# Editing an antibody against a sporulation protein A homolog

The starting design was an antibody Fv set against a largely helical surface of a stage 0 sporulation protein A homolog from Lachnospiraceae. Its heavy chain (HC) made most of the contacts, with help from one loop of the light chain (LC). Every structure and binding outcome here was predicted by computer, and none was measured.

Target: MSKEKNAAILLISDDKNIFDTVQTLLKDKWEVKQYKFSELGKDALQGDFIVIIDFDKERIDKEQLGAIIQIKGSFGNLIPVLAILPEKNPQDIFEVLKLGAFDYITRRELNRKLEIKVKEIIRWKWYENRNLQ

Starting design: VH: QVQLQQPGAELVKPGASVRLSCKASGYPFLNFFIYWVRQRPGQGLQSIGGILPRLGVTNFNERFKTKATLTVDKSSSIAYLQLNSLTSEDSAVYYCTRLDLVYGSSALAYWGQGTLVTVSA VL: DIQMTQTTSSLSASLGDRVTISCRASQDISKRLNWYQQKPDGTVKLLIYYASILYSGVSSRFSGSGSGTDYSLTIKNLEQEDIATYFCQQSYGLTDTFGGGTKLEIK

Numbering is sequential along each chain, and residues without an HC or LC label belong to the target. HC Phe33, HC Leu52, HC Leu55 and HC Val57 gathered around Leu97, while LC Asp96 formed a salt bridge with Lys98. Each new design was compared with the best so far, the working design.

## Design 1: HC proline 28 to arginine, LC tyrosine 92 to alanine, LC leucine 94 to serine

HC Pro28 lay against Glu128, LC Tyr92 touched and hydrogen-bonded to Lys62, and LC Leu94 met Gln91 and Phe94. In terms of predicted binding, these edits left the binder on par with the working design, which was retained.

The arginine gained a salt bridge to Glu128 and a hydrogen bond to Asn131's backbone. The alanine lost Lys62, and the serine exchanged Gln91 for Glu95. Gains and losses may have cancelled.

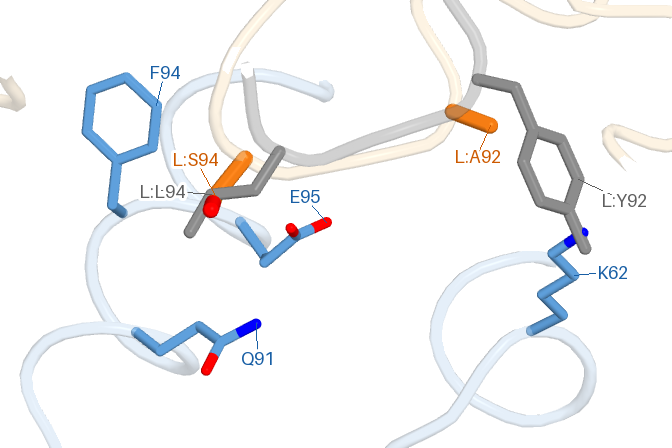
LC leucine 94 to serine and LC tyrosine 92 to alanine near Lys62, Gln91, Phe94 and Glu95, with old side chains gray, new ones orange and target residues blue. These views use one predicted model apiece and draw its polar contacts as dashes; the text follows the consensus of the predictions, so the two can differ.

## Design 2: HC tyrosine 35 to leucine, HC leucine 99 to asparagine, LC tyrosine 92 to phenylalanine

HC Tyr35 grazed Phe94 and Lys98, HC Leu99 rested on Lys98, and LC Tyr92 met Lys62. This variant was a far weaker predicted binder and was dropped.

It could not be placed reliably on the target. Disturbing two neighbors of Lys98 was a plausible cause, though no edit was isolated.

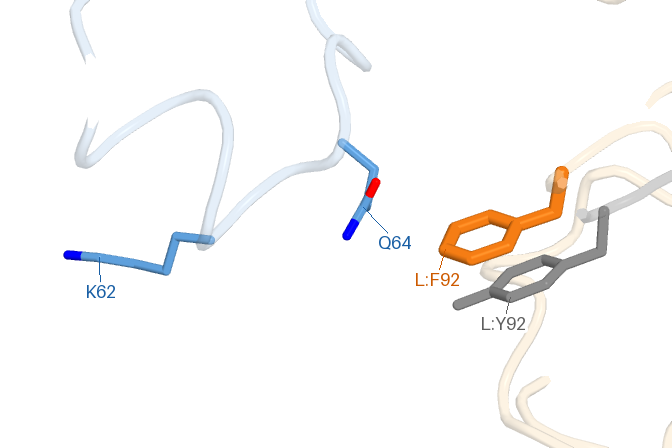
LC tyrosine 92 to phenylalanine near Lys62 and Gln64.

## Design 3: HC valine 102 to tyrosine

HC Val102 had no consistent contact with the target. By the model's reckoning, the variant bound more strongly, and it became the working design.

The tyrosine made no steady contact either, and HC Leu101 lost Leu99. The contacts did not explain the gain.

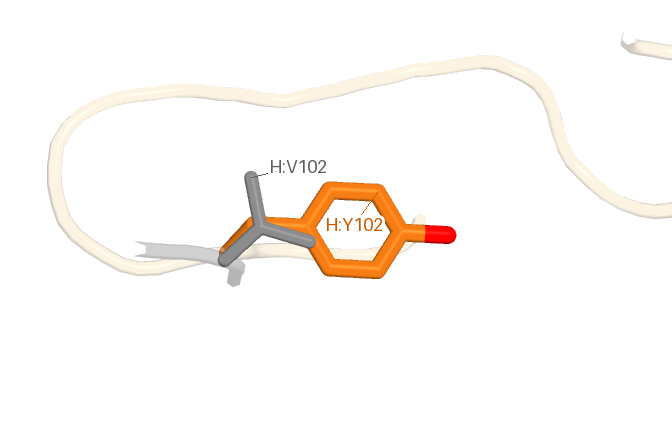
HC valine 102 to tyrosine, with no target residue close enough to draw.

## Design 4: HC asparagine 31 to phenylalanine

In the working design, HC Asn31 only brushed Trp124. The edit was predicted to benefit binding and was kept.

The new ring settled against Phe102, Trp124, Tyr127 and Glu128. A large nonpolar side chain probably covered this aromatic patch better than a small amide could.

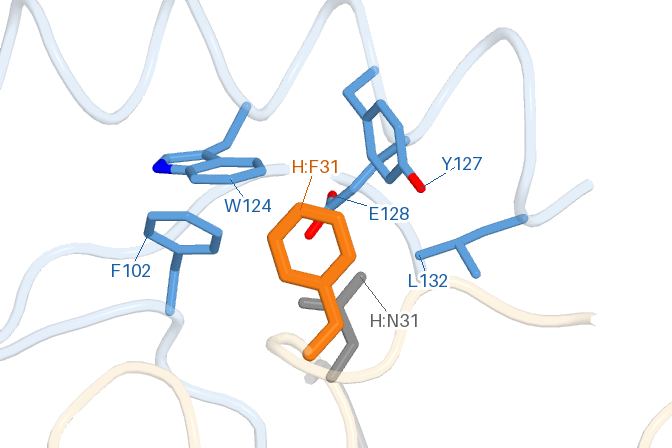
HC asparagine 31 to phenylalanine among Phe102, Trp124, Tyr127 and Glu128.

## Design 5: LC lysine 31 to asparagine

LC Lys31 had no lasting hold on the target. The variant was predicted to perform about as well as the working design and was not adopted.

The asparagine also stayed clear, which presumably explained the tolerance. A new hydrogen bond from the LC Gly93 backbone to Lys98 brought no evident benefit.

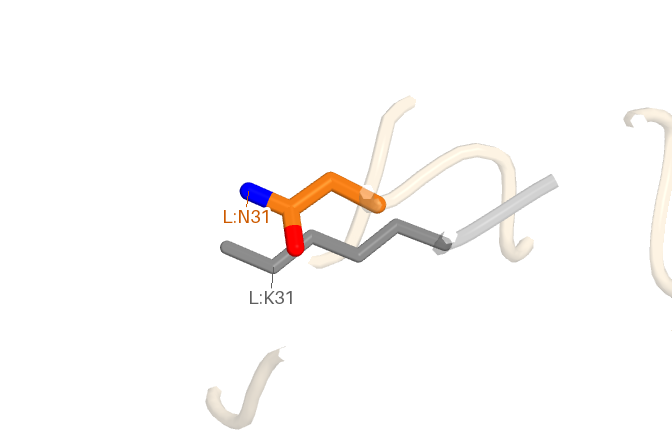
LC lysine 31 to asparagine, with no target residue near enough to show.

## Design 6: HC serine 106 to asparagine

HC Ser106 skimmed Lys98. For modelled binding, the edit made the binder far inferior to the working design, and it was discarded.

The asparagine grazed Lys98 and Leu99, but HC Phe31 lost Tyr127, HC Val57 lost Ile93 and HC Leu101 lost Lys98. These scattered losses suggested that the extra bulk shifted the loop or the whole fit.

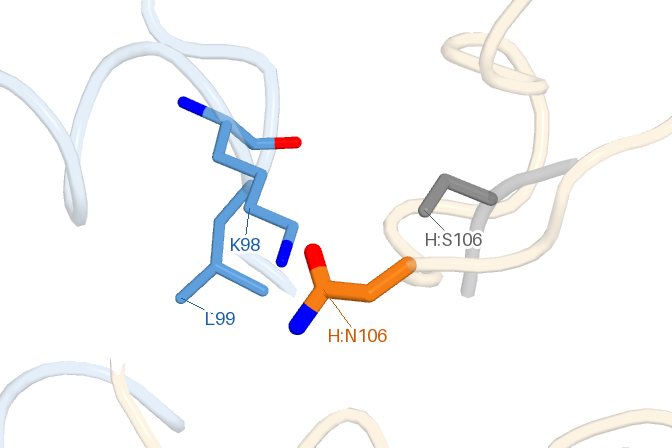
HC serine 106 to asparagine beside Lys98 and Leu99.

## Design 7: HC proline 28 to asparagine

HC Pro28 now leaned on Tyr127 and Leu132. The variant was an about equally effective binder in the prediction, so the proline stayed.

The asparagine held no regular contact, and HC Phe31 lost Tyr127. This edge of the interface apparently contributed little.

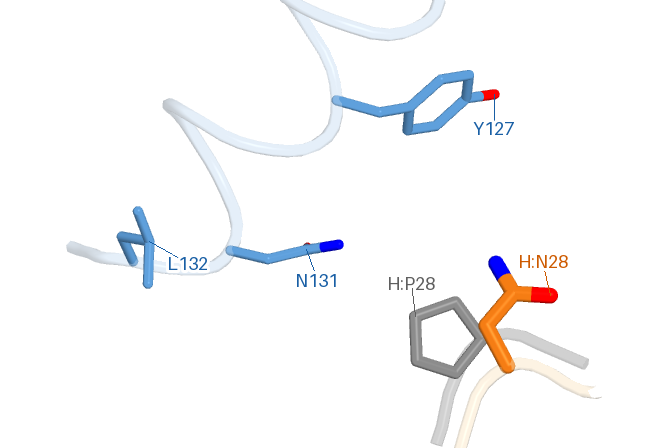
HC proline 28 to asparagine near Tyr127, Asn131 and Leu132.

## Design 8: HC proline 28 to leucine, HC arginine 54 to leucine, HC tyrosine 103 to asparagine

HC Pro28 touched Tyr127 and Leu132, and HC Arg54 lay on Phe102, hydrogen-bonding to its backbone. HC Tyr103 met Lys72 and Gly73, bonding to the glycine's backbone. The model judged this a far weaker binder, and it was set aside.

No dependable complex emerged. Neither new side chain at the bonding positions matched the old one's reach, but the blame could not be divided.

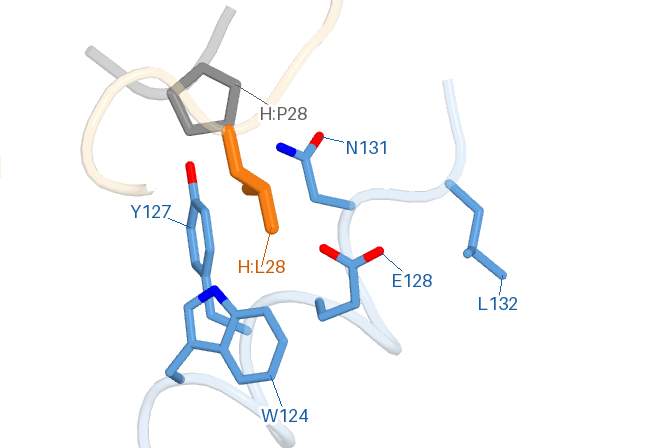
HC proline 28 to leucine near Trp124, Tyr127, Glu128 and Leu132.

## Design 9: HC glycine 56 to glutamate, HC tyrosine 103 to aspartate, LC glycine 93 to alanine

HC Gly56 made no steady contact, HC Tyr103 engaged Lys72 and Gly73, and LC Gly93 brushed Lys98. Together the edits were predicted to help binding, and all were carried forward.

The glutamate stayed off the target, the aspartate only grazed Ile69, Gly73 and Asn77, and the alanine still brushed Lys98. Replacing glycines can stiffen loops, but the contacts offered no explanation and no single edit could be credited.

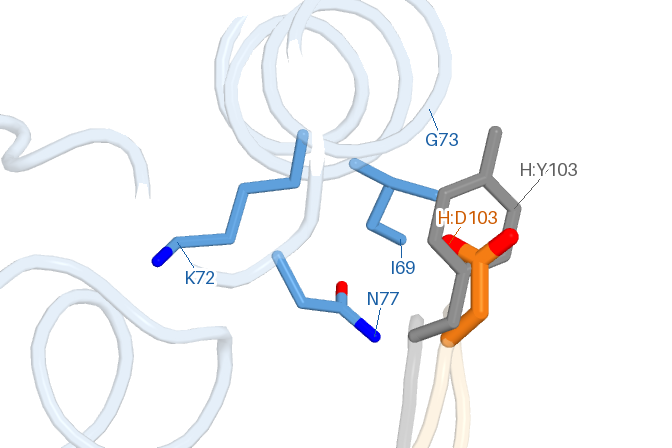
HC tyrosine 103 to aspartate near Ile69, Lys72, Gly73 and Asn77.

## Design 10: HC tyrosine 35 to leucine, HC leucine 55 to isoleucine, HC leucine 101 to tyrosine

HC Tyr35 rested on Phe94, HC Leu55 on Leu97 and Asp103, and HC Leu101 on Lys98. The variant performed far worse against the target in the model and was dropped.

The new tyrosine reached Asn77, Lys98, Leu99 and Gly100 and added hydrogen bonds, while the LC gained contacts with Lys98. However, HC Leu35 lost Phe94 and HC Ile55 lost Asp103. That lost packing may have outweighed the additions.

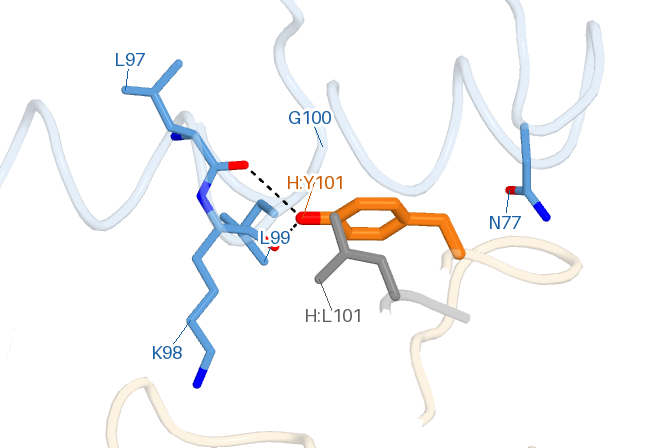
HC leucine 101 to tyrosine beside Asn77, Lys98, Leu99 and Gly100.

## Design 11: HC leucine 30 to lysine, HC phenylalanine 31 to leucine, HC leucine 55 to glycine

HC Leu30 had no stable contact, HC Phe31 sat against Phe102 and Trp124, and HC Leu55 covered Leu97 and Asp103. The edits made the binder far inferior in predicted binding and were not kept.

Its position on the target was uncertain. Removing an aromatic ring and an entire leucine side chain probably thinned the nonpolar interface.

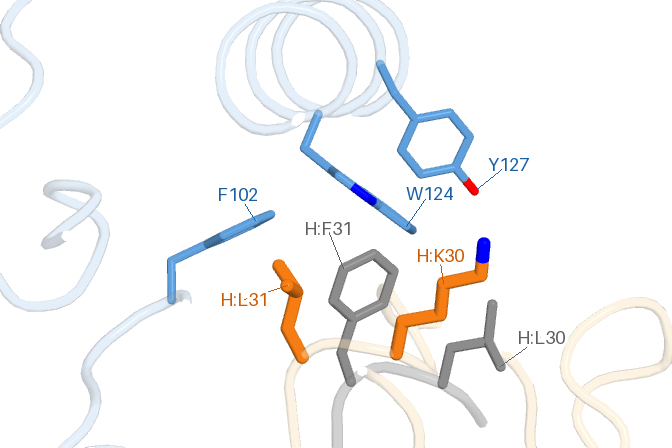
HC phenylalanine 31 to leucine and HC leucine 30 to lysine near Phe102, Trp124 and Tyr127.

## Design 12: HC proline 28 to asparagine

In the current working design, HC Pro28 touched only Leu132. The variant was computed to be about as effective a binder, and the proline remained.

Once more the asparagine found no steady partner, suggesting that this contact was dispensable.

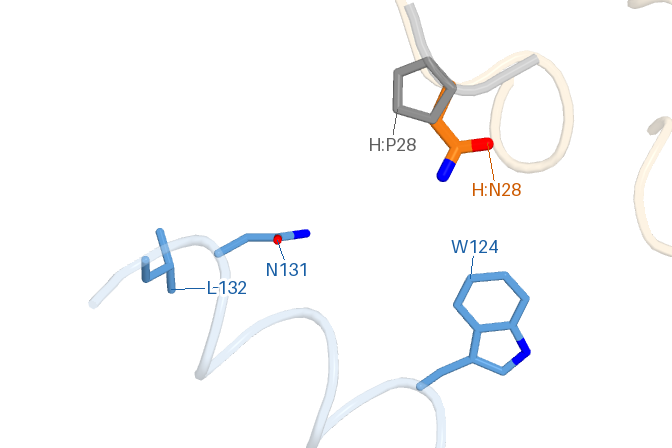
HC proline 28 to asparagine near Trp124, Asn131 and Leu132.

## Design 13: HC valine 57 to glutamate

HC Val57 nestled against Ile93, Phe94 and Leu97. By the model's estimate, the variant bound more weakly, so the valine stayed.

The glutamate gained a hydrogen bond to Tyr104 but lost Phe94. That bond probably could not repay the cost of putting a charge on a hydrophobic patch.

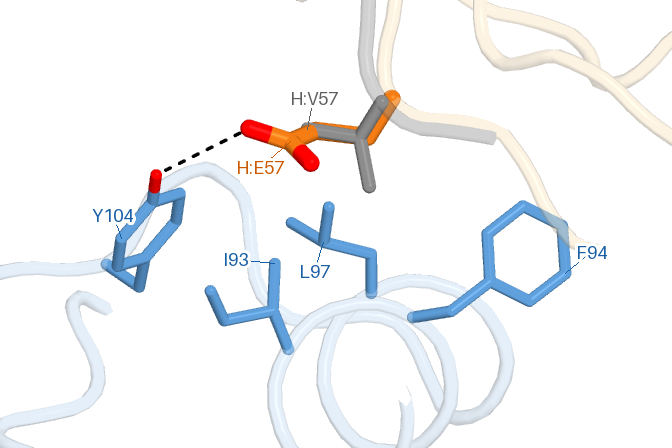
HC valine 57 to glutamate among Ile93, Phe94, Leu97 and Tyr104.

## Design 14: HC phenylalanine 32 to leucine, HC tyrosine 35 to histidine, HC serine 106 to aspartate

HC Phe32 lacked a consistent contact, HC Tyr35 met Phe94, and HC Ser106 skimmed Lys98. The combination was predicted to be highly detrimental to binding and was discarded.

The model found no convincing placement. An aspartate near Lys98 might seem attractive, but it is about as bulky as the asparagine of design 6. Either other edit could also have been responsible.

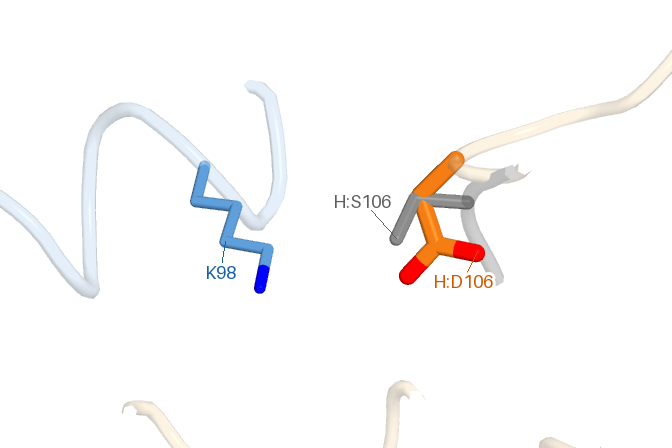
HC serine 106 to aspartate near Lys98, with the variant laid onto the earlier design's pose.

## Design 15: HC arginine 54 to histidine

HC Arg54 lay against Phe102 and hydrogen-bonded to its backbone. The variant was predicted to perform far worse than the working design and was not adopted.

The histidine kept both interactions, and the LC Leu94 backbone gained a bond to Lys98, so the contacts did not explain the drop. Arginine's length or its positive charge near Asp103 may have mattered.

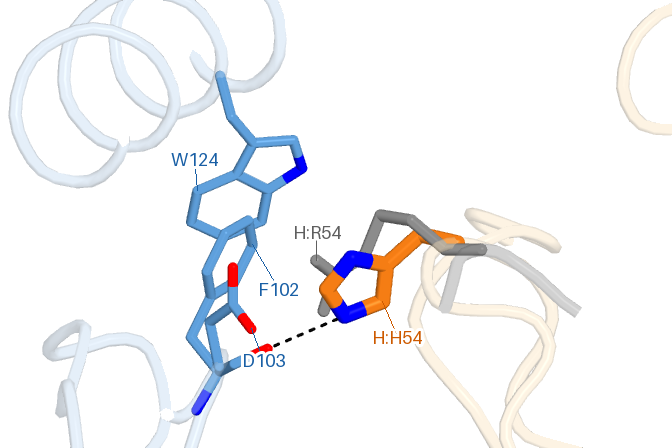
HC arginine 54 to histidine near Phe102, Asp103 and Trp124.

## The final design

Design 9 was the best overall, with a confidently modelled interface and far better predicted binding than the start. It carried HC Phe31, HC Glu56, HC Tyr102, HC Asp103 and LC Ala93.

Final design: VH: QVQLQQPGAELVKPGASVRLSCKASGYPFLFFFIYWVRQRPGQGLQSIGGILPRLEVTNFNERFKTKATLTVDKSSSIAYLQLNSLTSEDSAVYYCTRLDLYDGSSALAYWGQGTLVTVSA VL: DIQMTQTTSSLSASLGDRVTISCRASQDISKRLNWYQQKPDGTVKLLIYYASILYSGVSSRFSGSGSGTDYSLTIKNLEQEDIATYFCQQSYALTDTFGGGTKLEIK

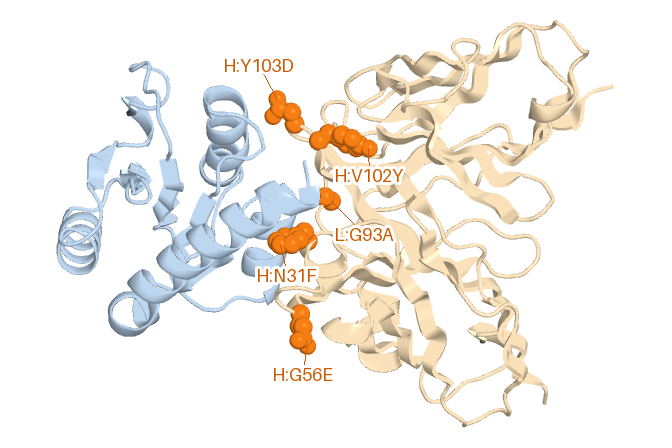
The final complex, with the target pale blue, the binder pale orange and the changed side chains as orange spheres.

## What this target wants

The predictions favored nonpolar cover over the helix bearing Ile93, Phe94, Leu97 and Lys98. HC Phe33, HC Tyr35, HC Val57, LC Leu94 and HC leucines 52, 55, 99 and 101 supplied most of it. Beside that helix, they favored an aromatic ring at HC 31 against Phe102 and Trp124, arginine at HC 54, and a small serine at HC 106. Tyrosine at HC 102 helped for unclear reasons, while HC 28 and LC 31 tolerated change.

The predictions argued against glutamate at HC 57, histidine at HC 54 and added bulk at HC 106. Every design that replaced HC Tyr35 or HC Leu55 also fared far worse, though always alongside other edits. Extra hydrogen bonds were no guarantee of better predicted binding, especially when existing packing was lost.